# Mutating an antibody Fv against a Streptomyces AraC family regulator

## The starting design

The starting design was an antibody Fv modelled against an AraC family transcriptional regulator from Streptomyces, or possibly one domain of it. Every structure and binding effect described here was computed rather than measured.

Target sequence: MTTPALNLGAATTAQLAGQAWDAIRVPRSIGLLTLNILGARSGAVIEDGLALYWLVPIGTATGWDITGTTVLSAGARVSVPPARRMAGPGPFWRVCPGDTWLTDADTLRAAVEDAYQPEAAR

Starting design: VH: QVQLVQSGAEVKKPGASVKVSCKASGYTFTRYDIHWVRQAPGQGLEWMGYIFPGNGITKYNEKFRGKATMTSDTSASTAYMELSSLRSDDTAVYYCARDLDTSTDFEYWGQGTTVTVSS VL: DIVMTQSPSTLSASVGDRVTITCKASQDIEFYLAWYQQKPGKAPKLLISDADTLLSGVPSRFSGSGSGTEFTLTISSLQPDDFATYFCQQGYDAPLTFGQGTKLEIK

In silico complex, binder last:
Amino acid sequence: MTTPALNLGAATTAQLAGQAWDAIRVPRSIGLLTLNILGARSGAVIEDGLALYWLVPIGTATGWDITGTTVLSAGARVSVPPARRMAGPGPFWRVCPGDTWLTDADTLRAAVEDAYQPEAAR
Amino acid sequence: QVQLVQSGAEVKKPGASVKVSCKASGYTFTRYDIHWVRQAPGQGLEWMGYIFPGNGITKYNEKFRGKATMTSDTSASTAYMELSSLRSDDTAVYYCARDLDTSTDFEYWGQGTTVTVSS
Amino acid sequence: DIVMTQSPSTLSASVGDRVTITCKASQDIEFYLAWYQQKPGKAPKLLISDADTLLSGVPSRFSGSGSGTEFTLTISSLQPDDFATYFCQQGYDAPLTFGQGTKLEIK
């Protein structure tokens, strides 16, 4: 499978999910825990101050059903920061895109579910 | 159906404190942020901050840091906001709100709690 | 903080009129703009998210447009139920901020 293109310009741009990639929106506090669980397994992550957005393979929307998270796919706009923008104001890369910038959907699902577990259960 | 029901109106003297409650139903309380927004009489809206009930993490508008304290009780599906050292300019309607799943916009609002601070 | 400035502050109009309310941001907020309607004694009601996305159950006479720093809310044919105060809100950066409001009154 060819690597989908991530379009990075000089300015933040609204880009449509569901064409080359999908995104998973996770509330910020759970997203930070999820990132810690994933570690090096995480691909690129956008943060907009209230949520983290994982870039995931197109088609991840099928079967994604974790309460509290939202799949952004066909018709959804995602604010994509310029390369190497790692701080606000506005959307920035919590994890910059590298050569492998998508996060595996099953890996992300497991980490998000784990992040939602009560601490006593962990 | 998502519903946020707030506690009743409060009248306080300067220097007192008040705790407003926001009871949630119709959704999984621990999986969404609860925001607080105030509206002084005849004025616009001011975002005060949020709490994530799933782990108790908060973010405050710096204007209200030290004035407002946001907490939650997951067993009661209820968020709280306490205002300390009340002054007359704290007189306002205080709303709790939950964001829309896909954005930072508020689709669900409590009915508001009027807090009046007078000598 | 991002300052949101609405114009006009008050707008008088008649049933059937087309009205436009403008919201300007002090910096580029892309599409992170919401519009709310508020009637006296009631909580705000979300009408439009992401600058132009109409919420389910909101009448199609409402529409939003704009991006960057300038946004508009348009009511194509004003109805009696539309007399209210309207607020814009940016969701681009914390603290989240609202415009000062536009009161839409019957002429």

Residues are numbered sequentially along each chain, not by an antibody numbering scheme.

CDR-H3 lay against target Arg25, Leu50 and Thr70, using its backbone to hydrogen bond with the arginine and threonine. CDR-H1 met target Thr67, Gly68 and Tyr116, while CDR-H2 rested on the helix bearing target Ser29 and Ile30. The light chain covered target Asp48, the strand residues Arg77 and Ser79, and the loop from Pro89 to Pro91.

Each design below was made from the running best and compared with it.

## Heavy Arg31Met

Heavy Arg31Met, in CDR-H1, gave far lower predicted affinity, so the starting design remained the running best. The arginine had rested against target Thr67 and Tyr116 and hydrogen bonded to the Thr67 backbone. Methionine kept the packing, but its side chain cannot donate a hydrogen bond, which probably contributed to the loss.

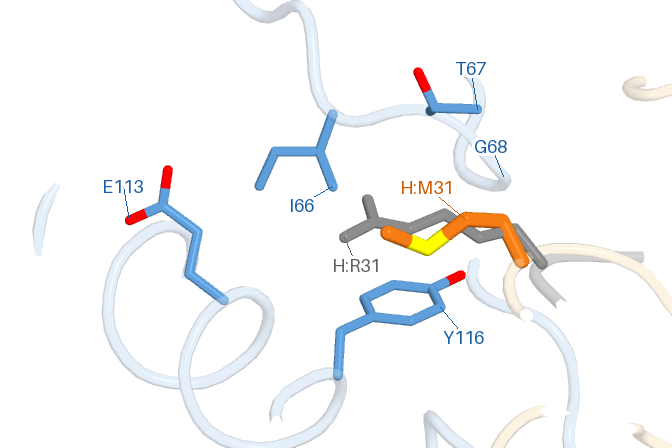
Heavy Arg31Met, with the old side chain in gray, the new one in orange, and target residues including Thr67 and Tyr116 in blue. Throughout, dashed lines are the polar contacts of just the one model drawn; only those that persist from model to model count as bonds in the text.

## Heavy Thr104Asp

The predicted effect of heavy Thr104Asp, in CDR-H3, was positive, and this design became the running best. Threonine had simply packed against target Leu50. Aspartate preserved that contact, formed a salt bridge with target Arg25 and hydrogen bonded to the backbone of target Gly49 and Leu50. Heavy Asp99 also paired with the same arginine.

A carboxylate suits a site offering both a positive charge and backbone amides. These gains apparently outweighed any repulsion from nearby target Asp48.

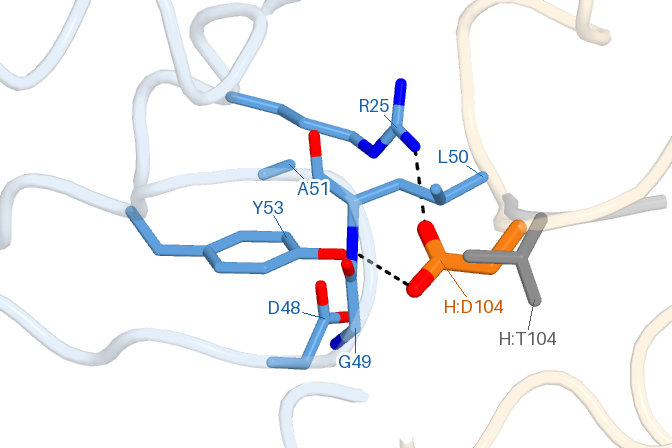
Heavy Thr104Asp beside target Arg25, Asp48, Gly49 and Leu50.

## Light Tyr32Lys

With light Tyr32Lys in CDR-L1, predicted affinity was higher, and the mutation joined heavy Thr104Asp in the running best. Tyrosine had hydrogen bonded to target Asp48 and lain against it, Ser79 and Pro91. Lysine gave up that packing for a salt bridge to target Asp48 and a hydrogen bond to Ser79. Complementing the acid's charge seemed to be worth more than covering it with a ring.

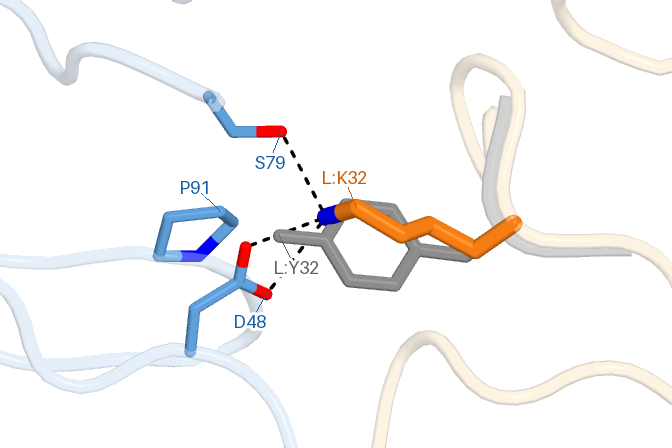
Light Tyr32Lys with target Asp48, Ser79 and Pro91.

## Heavy Asp104Ala and light Asp93Asn

Combining heavy Asp104Ala with light Asp93Asn had a negative predicted effect, and neither was kept. Alanine still touched target Leu50 but lost the hydrogen bond to its backbone and the salt bridge to target Arg25. In CDR-L3, asparagine settled against target Pro89, which the aspartate had only grazed. The missing heavy-chain carboxylate was the likelier cause, although the mutations were not tested separately.

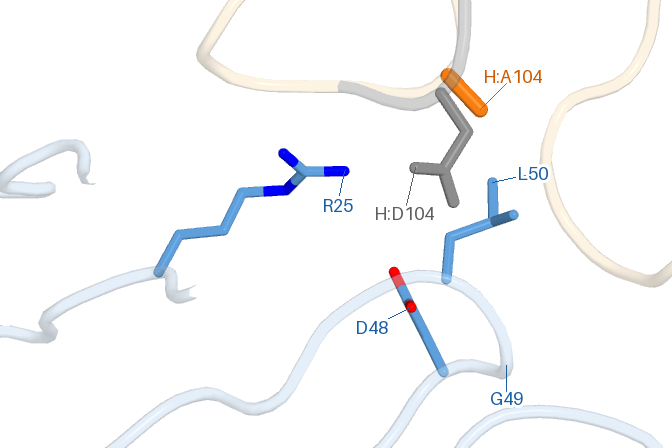
Heavy Asp104Ala near target Arg25, Gly49 and Leu50.

## Heavy Arg31Tyr

Predicted affinity was lower with heavy Arg31Tyr, leaving the running best as it was. Like methionine, tyrosine maintained contact with target Thr67 and Tyr116 but lacked the hydrogen bond to the Thr67 backbone. Its hydroxyl can donate such a bond, but the rigid ring presumably could not place it where arginine's flexible side chain had reached.

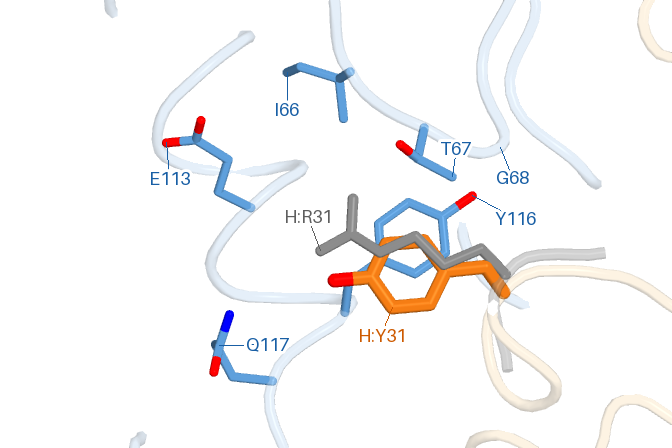
Heavy Arg31Tyr alongside target Thr67, Gly68 and Tyr116.

## Heavy Asn55Gln and light Glu30Arg

Heavy Asn55Gln together with light Glu30Arg had a strongly negative predicted effect, and both were dropped. In CDR-H2, asparagine had only brushed target Ser29, Ile30 and Leu33, whereas glutamine hydrogen bonded to the backbone of target Ala115, Tyr116 and Gln117. In CDR-L1, arginine stayed against target Thr12 and bonded to its backbone, but lost glutamate's hydrogen bond to target Ser79.

Light Lys32 also let go of that serine. An arginine so near the lysine may have unsettled this polar network, at a cost the new hydrogen bonds did not repay.

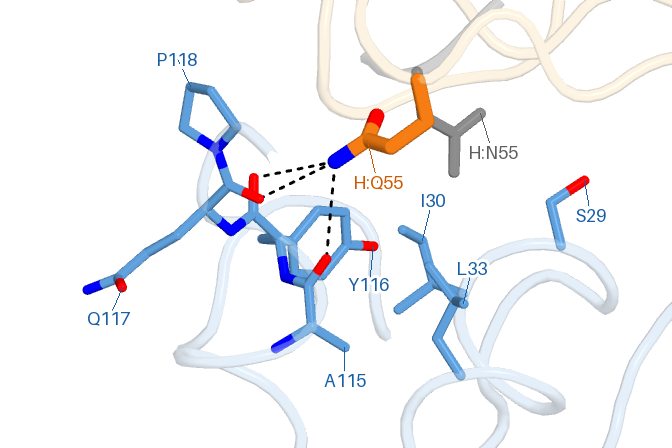
Heavy Asn55Gln among target Ser29, Leu33, Ala115, Tyr116 and Gln117.

## Heavy Tyr32Arg and light Glu30Arg

Pairing heavy Tyr32Arg with light Glu30Arg made predicted affinity much lower, so the running best stood. The CDR-H1 tyrosine had covered target Thr67 and Gly68, while its replacement scarcely reached Gly68. Light Arg30 again bonded to the backbone of target Thr12, and light positions 30 and 32 again lost their hydrogen bonds to target Ser79. The repetition cast suspicion on light Glu30Arg, though it was never tried alone.

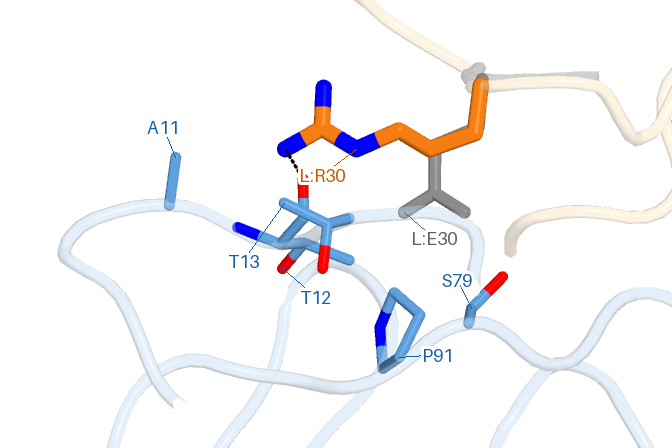
Light Glu30Arg with target Thr12, Ser79 and Pro91.

## Light Phe31Leu and light Asp50Leu

For light Phe31Leu with light Asp50Leu, the predicted effect was large and negative, and the pair was discarded. The CDR-L1 phenylalanine had lain against target Ala14 and Arg77, and the CDR-L2 aspartate had hydrogen bonded through its backbone to Arg77. Neither leucine held a consistent contact with the target. Leucine is hydrophobic but lacks phenylalanine's reach and flat face, and replacing the aspartate may have shifted its loop.

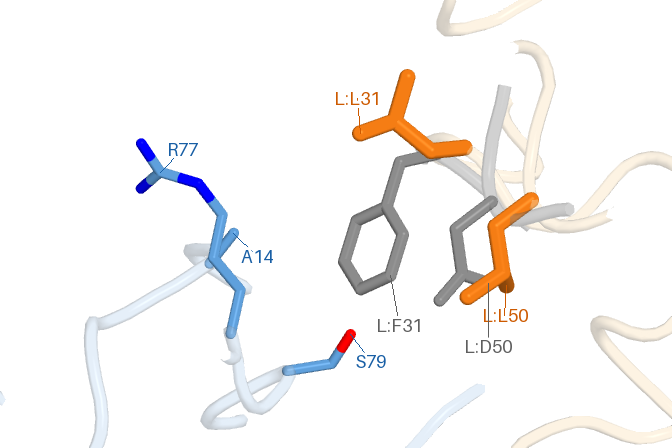
Light Phe31Leu and Asp50Leu near target Ala14, Arg77 and Ser79.

## Heavy Arg31Lys and heavy Asp104Ser

The design carrying heavy Arg31Lys and heavy Asp104Ser had lower predicted affinity and was set aside. Lysine retained the positive charge and the packing against target Thr67 and Tyr116, yet missed the Thr67 backbone bond. Serine replaced the salt bridge to target Arg25 with a hydrogen bond and no longer bonded to the backbone of target Leu50. Either loss could have mattered, since each mutation removed a specific polar interaction.

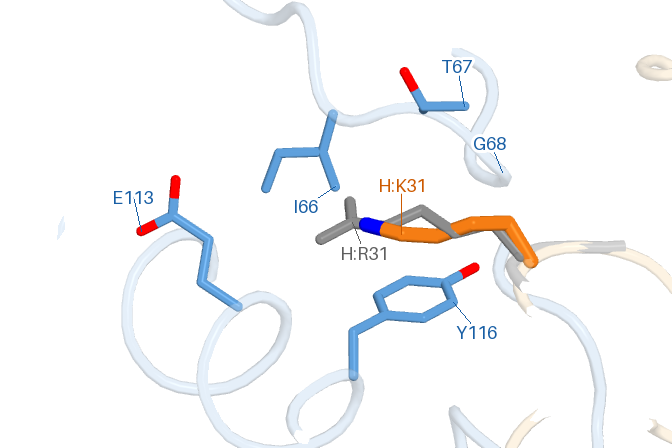
Heavy Arg31Lys beside target Thr67, Glu113 and Tyr116.

## Heavy Leu100Phe

Heavy Leu100Phe left predicted affinity essentially unchanged and was not adopted. Despite sitting in CDR-H3, both leucine and phenylalanine only skimmed target Arg25. The larger side chain apparently found no additional target surface to cover.

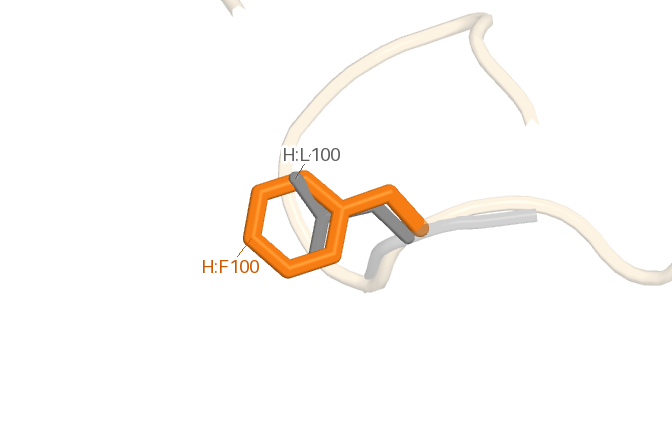
Heavy Leu100Phe, with no target residue near enough to be drawn.

## Heavy Asp101Ile and heavy Asp104Glu

When heavy Asp101Ile and heavy Asp104Glu were combined, the predicted effect was negative, and the running best kept both aspartates. Isoleucine preserved the hydrogen bonds from its backbone to target Arg25 and Thr70, while packing against Thr70 passed to heavy Thr102. Glutamate reproduced the salt bridge to target Arg25 and the contacts with Gly49 and Leu50. Such similar contacts did not explain the decline.

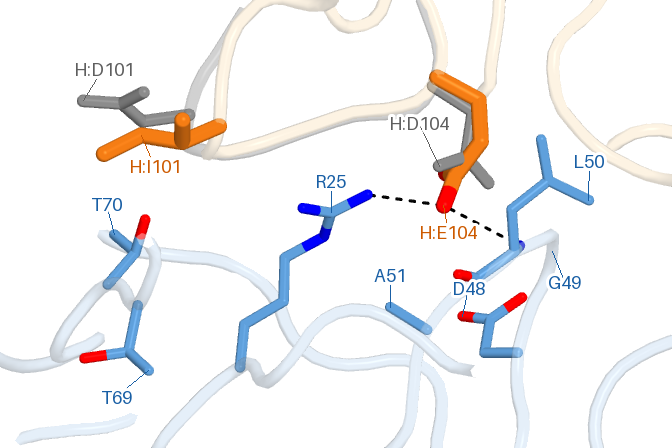
Heavy Asp104Glu and Asp101Ile with target Arg25, Gly49, Leu50 and Thr70.

## Light Thr53Glu

The predicted effect of light Thr53Glu, in CDR-L2, was about neutral, so threonine stayed. Glutamate turned a marginal contact with target Arg77 into a salt bridge. That arginine already had a partner in light Asp52, and another acid may have gained too little to offset the cost of shedding water.

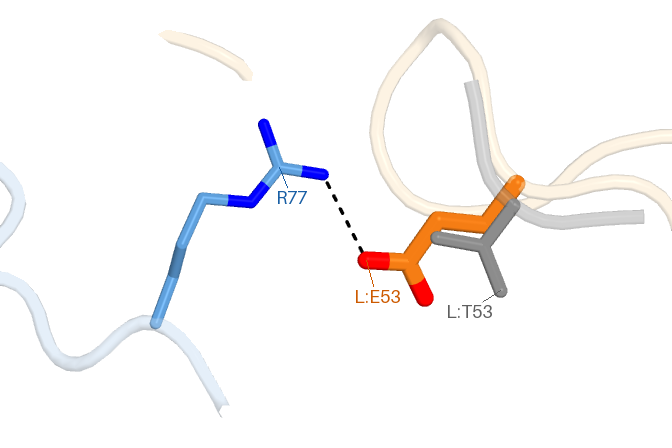
Light Thr53Glu next to target Arg77.

## Heavy Arg31Tyr and heavy Thr102Ser

Heavy Arg31Tyr plus heavy Thr102Ser gave lower predicted affinity, and neither was carried forward. Tyrosine again packed against target Thr67 and Tyr116 without arginine's bond to the Thr67 backbone. In CDR-H3, threonine and serine alike made only glancing contact with target Arg25 and Thr70. The result resembled that of heavy Arg31Tyr alone, suggesting that the serine did little.

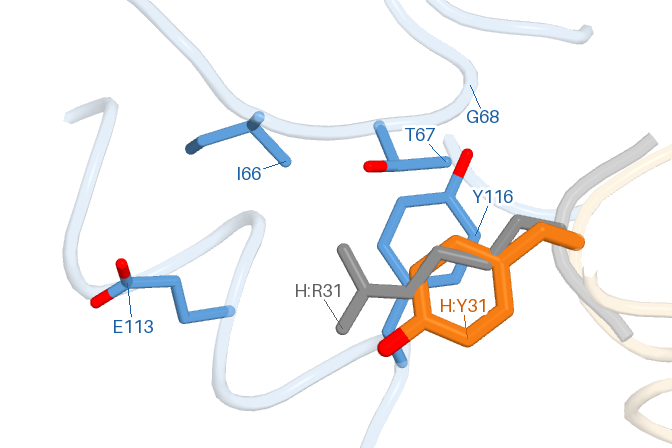
Heavy Arg31Tyr near target Ile66, Thr67 and Tyr116.

## Heavy Phe52His and heavy Asp99Leu

Introducing heavy Phe52His with heavy Asp99Leu gave higher predicted affinity, and both entered the running best. In CDR-H2, histidine retained phenylalanine's packing against target Ser29 and Ile30, lost contact with Tyr116 and added a hydrogen bond to Ser29. Heavy Asp33 also bonded to that serine, and light Asp93 to the backbone of target Gly90.

In CDR-H3, leucine surrendered the aspartate's salt bridge to target Arg25, which may have been dispensable while heavy Asp104 engaged that arginine. A polar ring plausibly suited the target's serine, but the gain could not be assigned to either mutation alone.

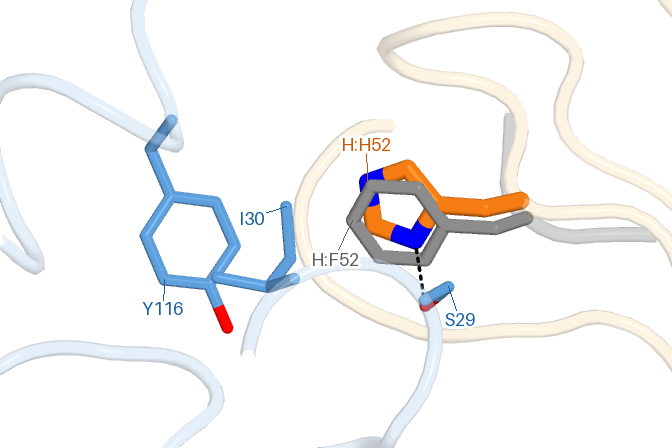
Heavy Phe52His with target Ser29, Ile30 and Tyr116.

## Light Tyr92Leu and light Asp93Val

Predicted affinity hardly moved with light Tyr92Leu and light Asp93Val, so the running best was retained. In CDR-L3, leucine kept tyrosine's packing against target Gly90 and Pro91, and its backbone hydrogen bonded to that of target Gly49. Valine lost the aspartate's bond to the target Gly90 backbone and most of its contact with Pro89. The gains and losses may have cancelled.

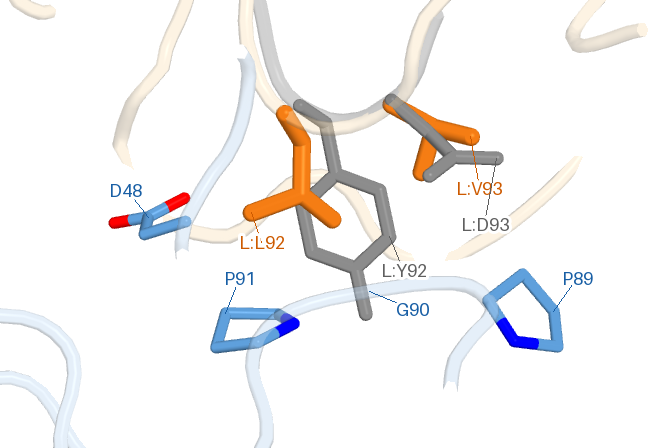
Light Tyr92Leu and Asp93Val beside target Pro89, Gly90 and Pro91.

## Heavy Ile57Thr

Heavy Ile57Thr, in CDR-H2, had no appreciable predicted effect and was not kept. Isoleucine had leaned on target Ser29 and Leu33, whereas the smaller threonine made no lasting contact. This patch of packing therefore seemed to contribute little.

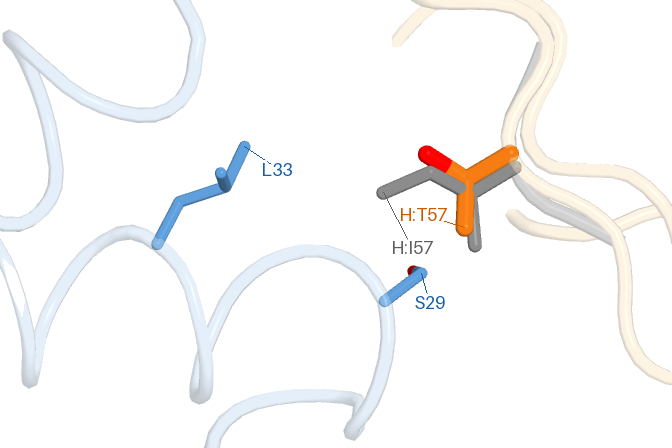
Heavy Ile57Thr near target Ser29 and Leu33.

## The final design

The overall best design carried heavy Phe52His, Asp99Leu and Thr104Asp together with light Tyr32Lys. Its predicted affinity was far higher than that of the starting design, and its interface was modelled with confidence.

Final design: VH: QVQLVQSGAEVKKPGASVKVSCKASGYTFTRYDIHWVRQAPGQGLEWMGYIHPGNGITKYNEKFRGKATMTSDTSASTAYMELSSLRSDDTAVYYCARLLDTSDDFEYWGQGTTVTVSS VL: DIVMTQSPSTLSASVGDRVTITCKASQDIEFKLAWYQQKPGKAPKLLISDADTLLSGVPSRFSGSGSGTEFTLTISSLQPDDFATYFCQQGYDAPLTFGQGTKLEIK

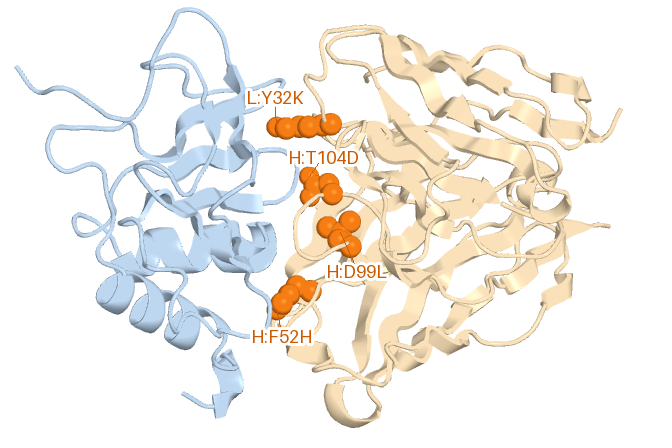
The whole final complex, with the target in pale blue, the binder in pale orange and the side chains that differ from the start as orange spheres.

## What this target wants from a binder

The predictions most clearly favored charged side chains that both met an opposite charge and hydrogen bonded to its surroundings. Aspartate at heavy 104 engaged target Arg25 and the Leu50 backbone, while lysine at light 32 engaged target Asp48 and Ser79. At heavy 31 they favored arginine, the only residue tried there that bonded to the target Thr67 backbone. Histidine at heavy 52, facing target Ser29, was favored in combination with leucine at heavy 99.

The models also supported keeping aromatic rings at heavy 32 and light 31, glutamate at light 30 and aspartate at light 50, and avoiding alanine, serine or glutamate at heavy 104. All of that evidence came from paired mutations, so it was less certain for any one position. Extra bulk at heavy 100 and another acid beside target Arg77 offered no predicted gain. Overall, the predictions favored preserving the polar contacts at target Arg25, Asp48, Thr67 and Ser79 over simply adding more contacts.